Target, a nuclear transport factor 2 family protein from Actinomycetes: MRLDYTSLNGGEPVVLGPGQIVDAWERGLGGYDATHHMITNHLVEVTGDTAVCTASFQATHRLENRFGSPLWTLGGTYRFDLVREGDWKIGGLVMTATWADGNQQLATLAAEGR

Starting design, a 70-residue minibinder: MKRNYSNYSFSELQDLMASLGDEEVYEVFDEISKSSGPDEFTRFLFNFVMAYAFDSKNFDLLRKMAKFFR

Backbone model:
């Protein structure tokens, strides 16, 4: 499965196995005290055995710290690329961050395992 | 199970999925994909993968769901 979070993290898209994807999400999100993902406006376009789903999202992240606000929010879109191989499966995910607000230093603190 | 999964709330589907083994999880997703089309299957995956499991820090559930990742 291809993951593209480069709009937030820079670098290049990566191709990971299913277990590696979950491990990457755990490393990125598990260090927060709480998160809240709101996902809306789903649009699906099917072409034979492939599909593209797009959605809007807003995700708030909370981490208590001594440096500033415990909150920051990321807004943008998700794109899932789907393939039908018997069942529908996820072949790719693109997260496109379009705005952010609040204490973005929390992302570094959460990733450092504090 | 004879219920129409397209009429379940996401919370109802989450509770059901938490009670199922790996093969039963596949059967639920397969049924949604066959009975409701790719629209409902995709919406379920988005909210199950991105919203609910992330926000509950249920990475063990995400590992079960990862069978739908290519």
């Amino acid at each position: 499965m291809r993951l593209d979070y480069t709009s937030l993290n820079g670098g290049e898209p990566v191709v990971l196995g299913p277990g590696q994807i979950v491990d990457a999400w755990e490393r990125g999100l598990g260090g927060y005290d709480a998160t809240h993902h709101m996902i809306t406006n789903h649009l699906v376009e099917v072409t034979g055995d492939t599909a593209v789903c797009t959605a809007s999202f807003q995700a708030t992240h909370r981490l208590e710290n001594r440096f500033g606000s415990p909150l920051w929010t990321l807004g943008g879109t998700y794109r899932f690329d789907l393939v039908r191989e018997g069942d529908w499966k996820i072949g790719g995910l693109v997260m496109t961050a379009t705005w952010a607000d609040g204490n973005q230093q929390l992302a570094t603190l959460a990733a450092e395992g504090r | 199970m004879k219920r129409n999964y397209s009429n379940y709330s996401f919370s109802e589907l989450q509770d059901l999925m938490a009670s199922l083994g790996d093969e039963e999880v596949y059967e639920v997703f397969d049924e949604i994909s066959k009975s409701s089309g790719p629209d409902e299957f995709t919406r379920f995956l988005f909210n199950f993968v991105m919203a609910y499991a992330f926000d509950s820090k249920n990475f063990d559930l995400l590992r079960k769901m990862a069978k739908f990742f290519r």

The site spanned a helical stretch of the target, from P18 to G30, and neighboring strands bearing T35, H37, H42, V44, F80, W88 and I90, mostly as strand residues and with H42 in a loop. The binder met it mainly through helices 3 and 4 and the adjoining loops. All structures and binding outcomes here were predicted, with no affinity measurements behind them. Each mutant was built on the working design, the best so far, and compared with it.

The D55->H + F68->L change was predicted to hurt binding. In binder helix 3, D55 had hydrogen-bonded to target T35 and H37, including the H37 backbone, whereas histidine only grazed T35. In helix 4, L68 kept the backbone hydrogen bond to target I90. The lost aspartate bonds were a plausible cause, though the substitutions were not separated. The starting design stayed.

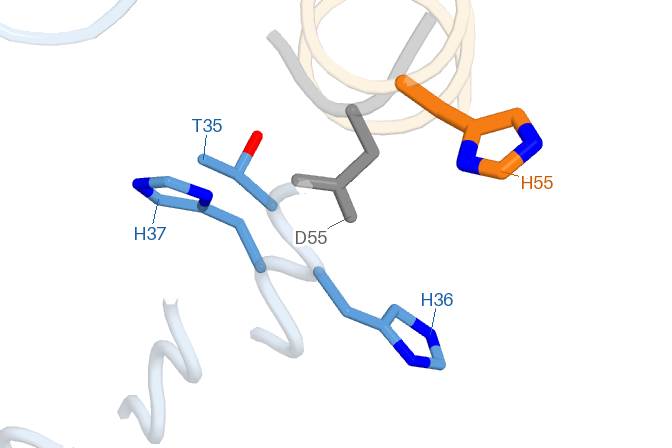
D55->H near target T35, H36 and H37, with the old side chain gray, the new one orange and target residues blue. Here and below, any dashes link polar atoms that lie close in one sampled model; a bond that most other predictions lack is treated as absent in the text.

When R43->A + N47->T was modeled, the complex was stabilized. In binder helix 3, N47 had only brushed target I39 and H42. Threonine lay against target I39 and F80 and hydrogen-bonded to H42, suggesting that its methyl and hydroxyl suited this mixed patch. Alanine kept the arginine's contact with target H42, and binder E40 gained a hydrogen bond to the backbone of target V44. Neither substitution could take sole credit, and both entered the working design.

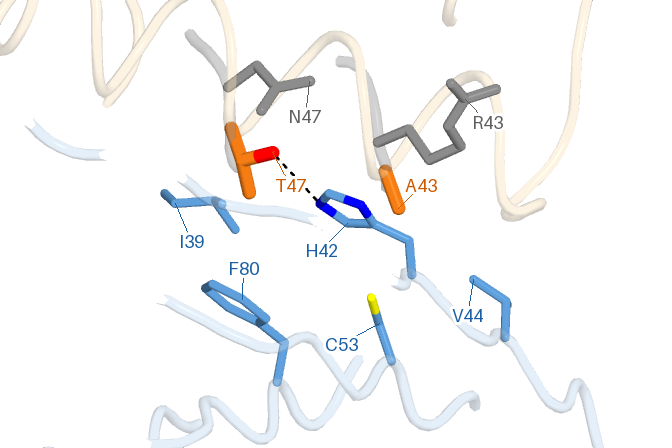
N47->T and R43->A with target I39, H42, V44, C53 and F80.

The model indicated that F59->L weakened the interface. In binder helix 4, F59 had covered target E26 and G30, but leucine reached only E26. Binder K57 also lost its hydrogen bond to the target G30 backbone, and binder R63 its salt bridge to target D23. Glycine leaves a flat spot on a helix, which a ring probably covered better. F59 was retained.

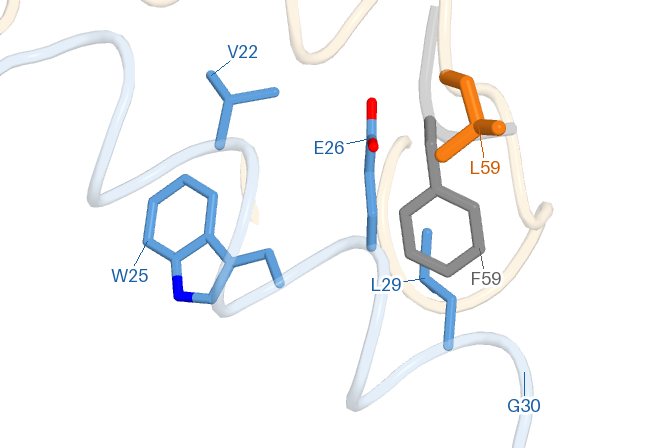
F59->L beside target V22, W25, E26, L29 and G30.

Carrying D55->W + F59->H, the modeled complex appeared far less stable than the working design. The binder could not be placed reliably, so the new contacts were unknown. Tryptophan lacks the carboxylate that had bonded to target T35 and H37, and histidine offers a smaller, more polar ring for target E26 and G30. Either could have contributed, and both were dropped.

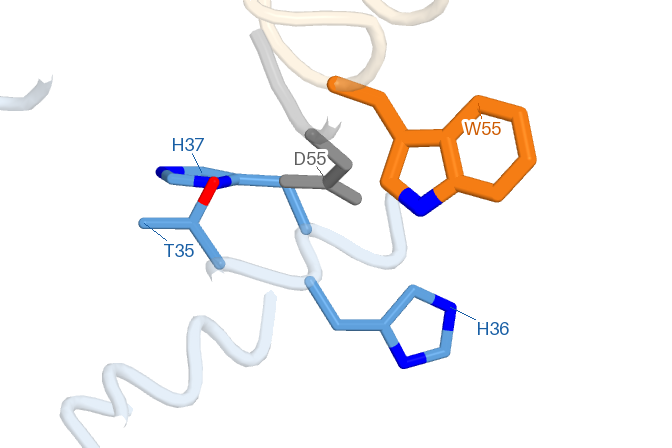
D55->W with target T35, H36 and H37.

With A43->I + F59->D, the binder was predicted to bind less readily. Isoleucine traded the alanine's contact with target H42 for target V44, C53, L82 and W88, while binder P38 lost L82 and W88. Aspartate replaced the ring at binder position 59 with a negative charge close to target E26. That repulsion may have outweighed any gain from isoleucine, or the added bulk may itself have displaced the P38 loop. Neither was kept.

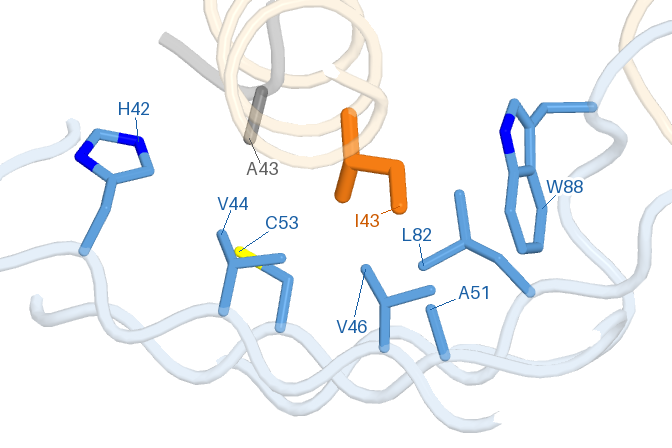
A43->I among target H42, V44, V46, A51, C53, L82 and W88.

The S33->A + M65->F change helped predicted binding. Neither position, in binder helices 2 and 4 respectively, touched the target consistently before or after. Elsewhere, binder P38 reached target A51, binder A43 reached target C53, and binder D55 added a hydrogen bond to the target H36 backbone. Alanine favors helices and phenylalanine might have filled out the binder's core, but direct contacts did not explain the gain. Both joined the working design.

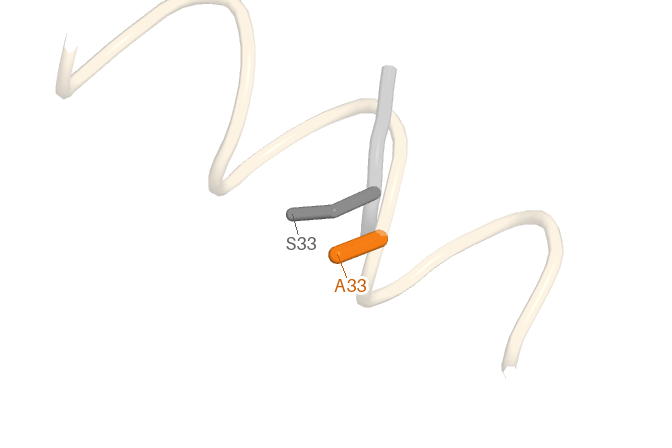
S33->A, with no target residue near enough to draw.

When F68->A was modeled, the complex was destabilized. The backbone hydrogen bond from this helix 4 position to target I90 survived, as it had with leucine. However, binder K67 lost its backbone hydrogen bond to target K89, and binder F59 slipped off target G30. The ring may have helped hold helix 4 in position, and it was retained.

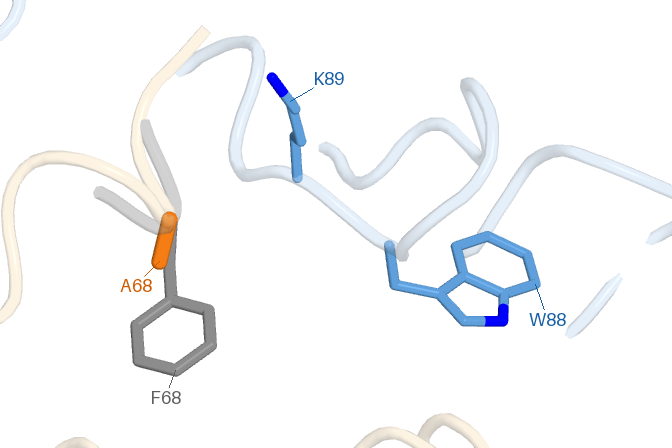
F68->A near target W88 and K89.

According to the model, K57->E + R63->E greatly weakened the interface. From a binder loop, K57 had donated hydrogen bonds to the backbone of target G30 and Y32, which a charged glutamate cannot do. In helix 4, R63 had formed salt bridges with target D23 and E26, whereas E63 still touched target V22 but put a like charge near D23. Both reversals seemed ill suited to this acidic region, though their shares were unresolved. Both were discarded.

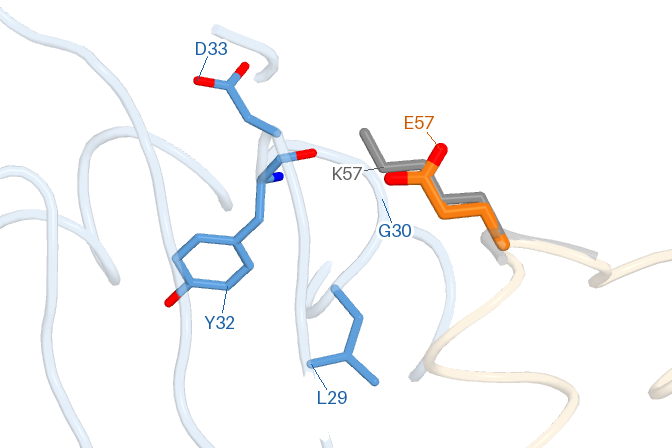
K57->E beside target L29, G30, Y32 and D33.

Bearing P38->S + F54->I, the predicted complex looked less stable than the working design. In the loop before binder helix 3, P38 had nestled against target A51, L82 and W88, where serine made no lasting contact. Within that helix, I54 kept target W25 and L29 but lost the phenylalanine's contact with H37. Binder D39 gained a salt bridge to target R84, apparently too little to offset the lost nonpolar contact. The pair was set aside.

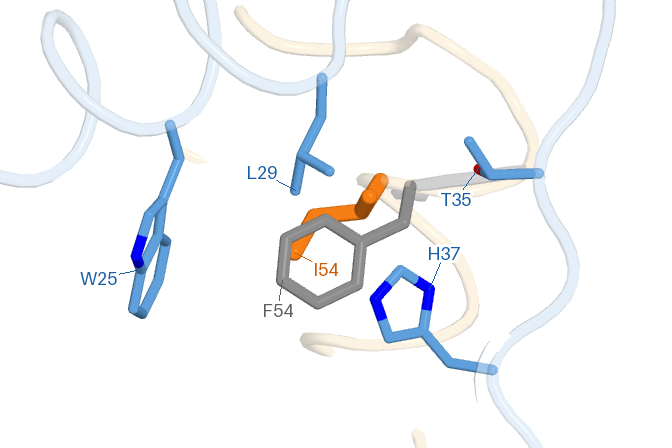
F54->I with target W25, L29, T35 and H37.

Once given A43->E, the binder was expected to bind far less readily. Glutamate stayed against target H42 but lost C53, and binder E40 let go of target L43 and V44. Since arginine, alanine and isoleucine had all occupied this position in modeled complexes, size alone was an unlikely explanation. A carboxylate beside the target's nonpolar strand surface was the more probable trouble. A43 stayed.

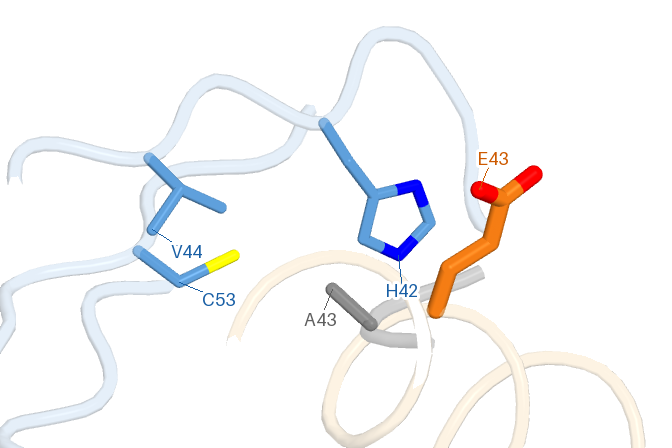
A43->E next to target H42, V44 and C53.

The K34->P change hurt binding in the prediction. In binder helix 2, lysine had only skimmed target D87, and proline made no consistent contact. Binder P38 lost target A51, and binder A43 lost target C53. Proline lacks the backbone NH used in helical hydrogen bonds, so it may have distorted the approach to the P38 loop. It was not adopted.

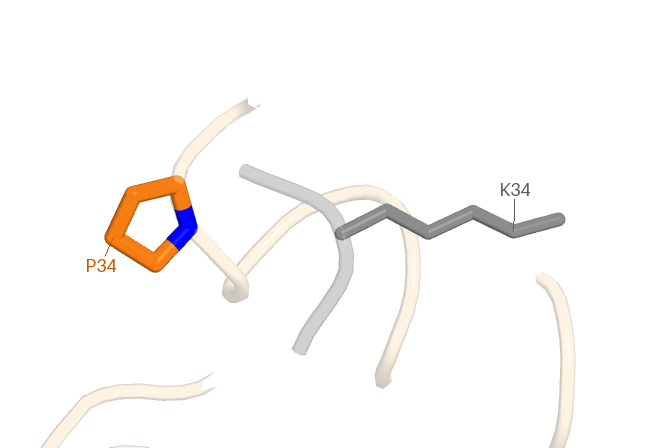
K34->P with the old binder overlaid on the new pose and no target residue near enough to draw.

When F44->T was modeled, the complex became more stable. In binder helix 3, phenylalanine had simply rested on target H42. Threonine kept that contact and added a hydrogen bond, and binder T47 also settled against H42. A small hydroxyl-bearing side chain apparently suited the imidazole better than a bulky ring, even though binder A43 lost target C53. T44 became part of the working design.

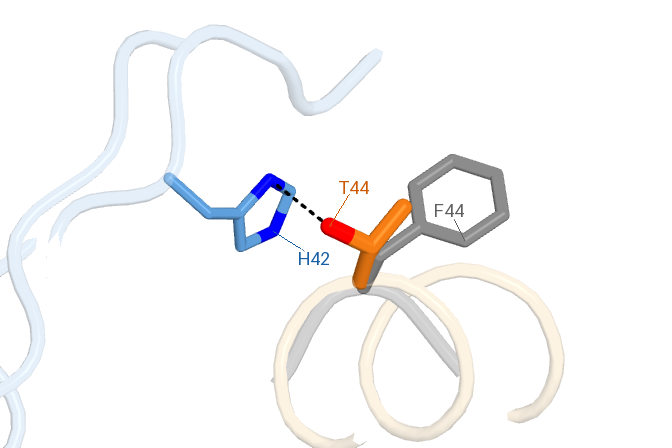
F44->T beside target H42.

The model showed M50->I sharply weakening the interface. Methionine had reached from binder helix 3 to target W25, while isoleucine made no sustained contact, and the backbone bond between binder K67 and target K89 disappeared. Both side chains are nonpolar, so shape seemed to matter: the shorter, branched isoleucine probably could not follow the flexible methionine to the indole. M50 was kept.

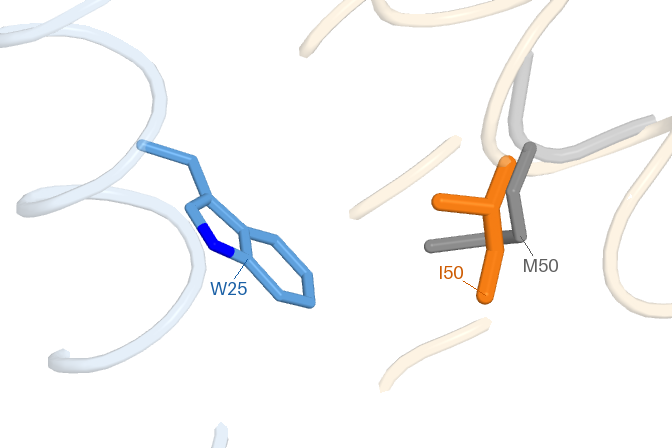
M50->I near target W25.

Carrying Y26->F, the modeled complex appeared about as stable as the working design. Neither ring at this position in binder helix 2 engaged the target consistently, so the hydroxyl seemed dispensable for the interface. The working design kept Y26.

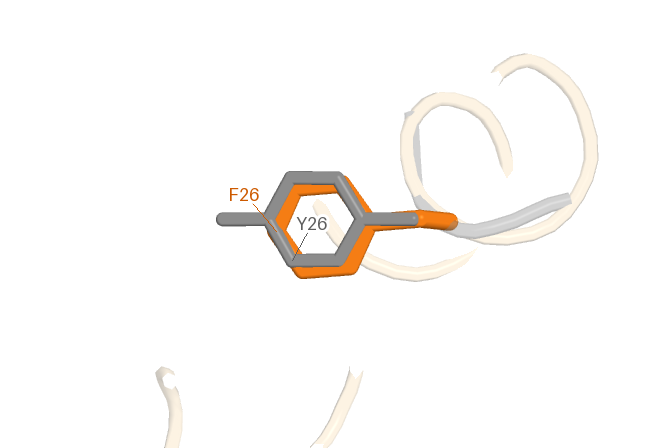
Y26->F, with no target residue within drawing range.

With G37->M + E40->I, the binder was predicted to bind much less readily. In the binder loop, G37 had lightly touched target W88, and methionine found no stable partner. At the start of helix 3, I40 still met target V44 but lacked the glutamate's hydrogen bond to that backbone and its contact with target L43. Binder P38 lost target A51 and L82, and binder T44 its hydrogen bond to target H42. The loop may have needed glycine's flexibility, the glutamate's anchor, or both. Neither substitution was kept.

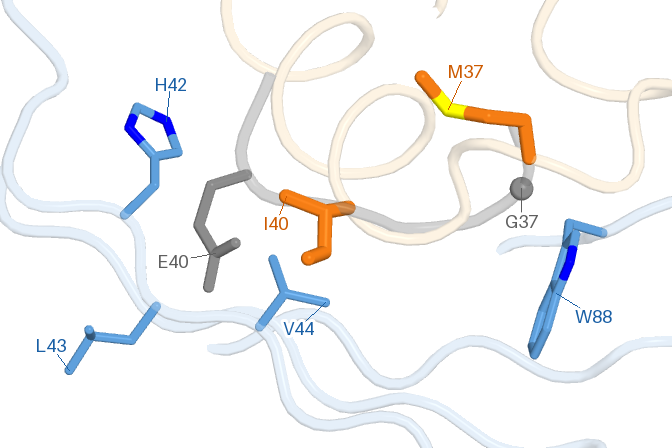
E40->I and G37->M with target H42, L43, V44 and W88.

The P38->S change, made alone, badly hurt predicted binding. Serine again gave up target A51, L82 and W88, and binder D39 again paired with target R84. Binder E40 and T44 lost their hydrogen bonds to target V44 and H42. The rigid, nonpolar proline probably both filled its patch and positioned helix 3, so it stayed. The earlier drop alongside F54->I had been milder, but came from a different working design and did not show that I54 helped.

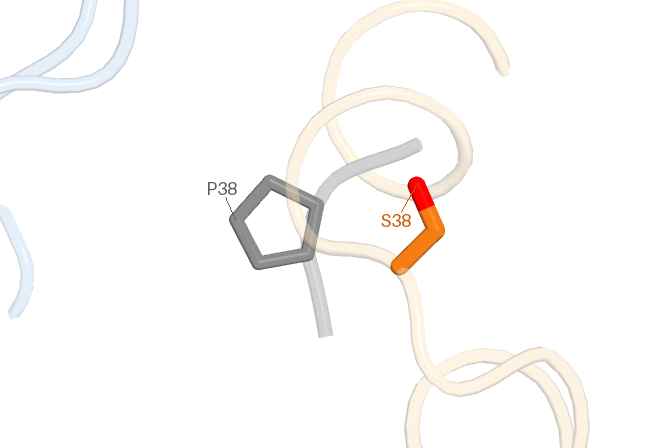
P38->S with the old binder overlaid on the new pose and no target residue close enough to draw.

The best design overall carried S33->A + R43->A + F44->T + N47->T + M65->F. It was predicted to bind far better than the start, with a confidently modeled interface.

Final design: MKRNYSNYSFSELQDLMASLGDEEVYEVFDEIAKSSGPDEFTATLFTFVMAYAFDSKNFDLLRKFAKFFR

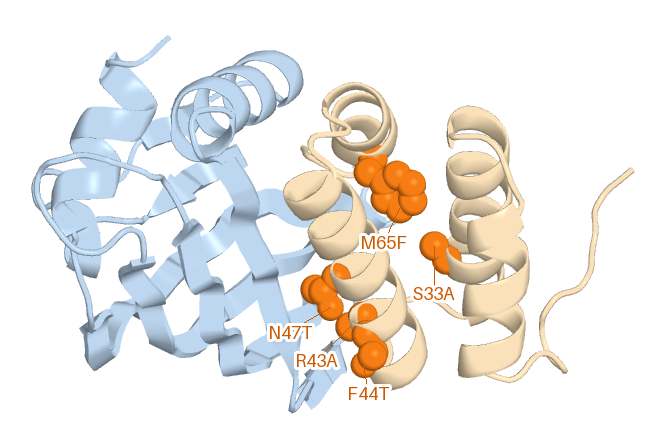
The whole final complex, with the target pale blue, the binder pale orange and side chains that differ from the start as orange spheres.

The predictions favored nonpolar side chains of particular shapes: binder P38 against target A51, L82 and W88, a long, flexible M50 against target W25, and an aromatic F59 over target V22, E26 and G30. Binder F68 seemed to matter indirectly. Binder F54 and F69 also met target W25, though neither was tested alone.

Around target H42, the models preferred small residues, with threonines at binder positions 44 and 47 supplying hydrogen bonds and alanine at 43. The other polar anchors were binder E40 at the target V44 backbone, binder D55 at target T35 and H37, binder K57 at the target G30 and Y32 backbone, and binder R63 at target D23 and E26. Evidence for these, and for T47, came from paired substitutions.

The predictions argued against acidic residues facing target D23 and E26 or at binder position 43, bulky rings in place of D55, and smaller side chains at binder positions 50, 59 and 68. They also favored leaving the end of helix 2 free of proline and the G37 and P38 loop as it was.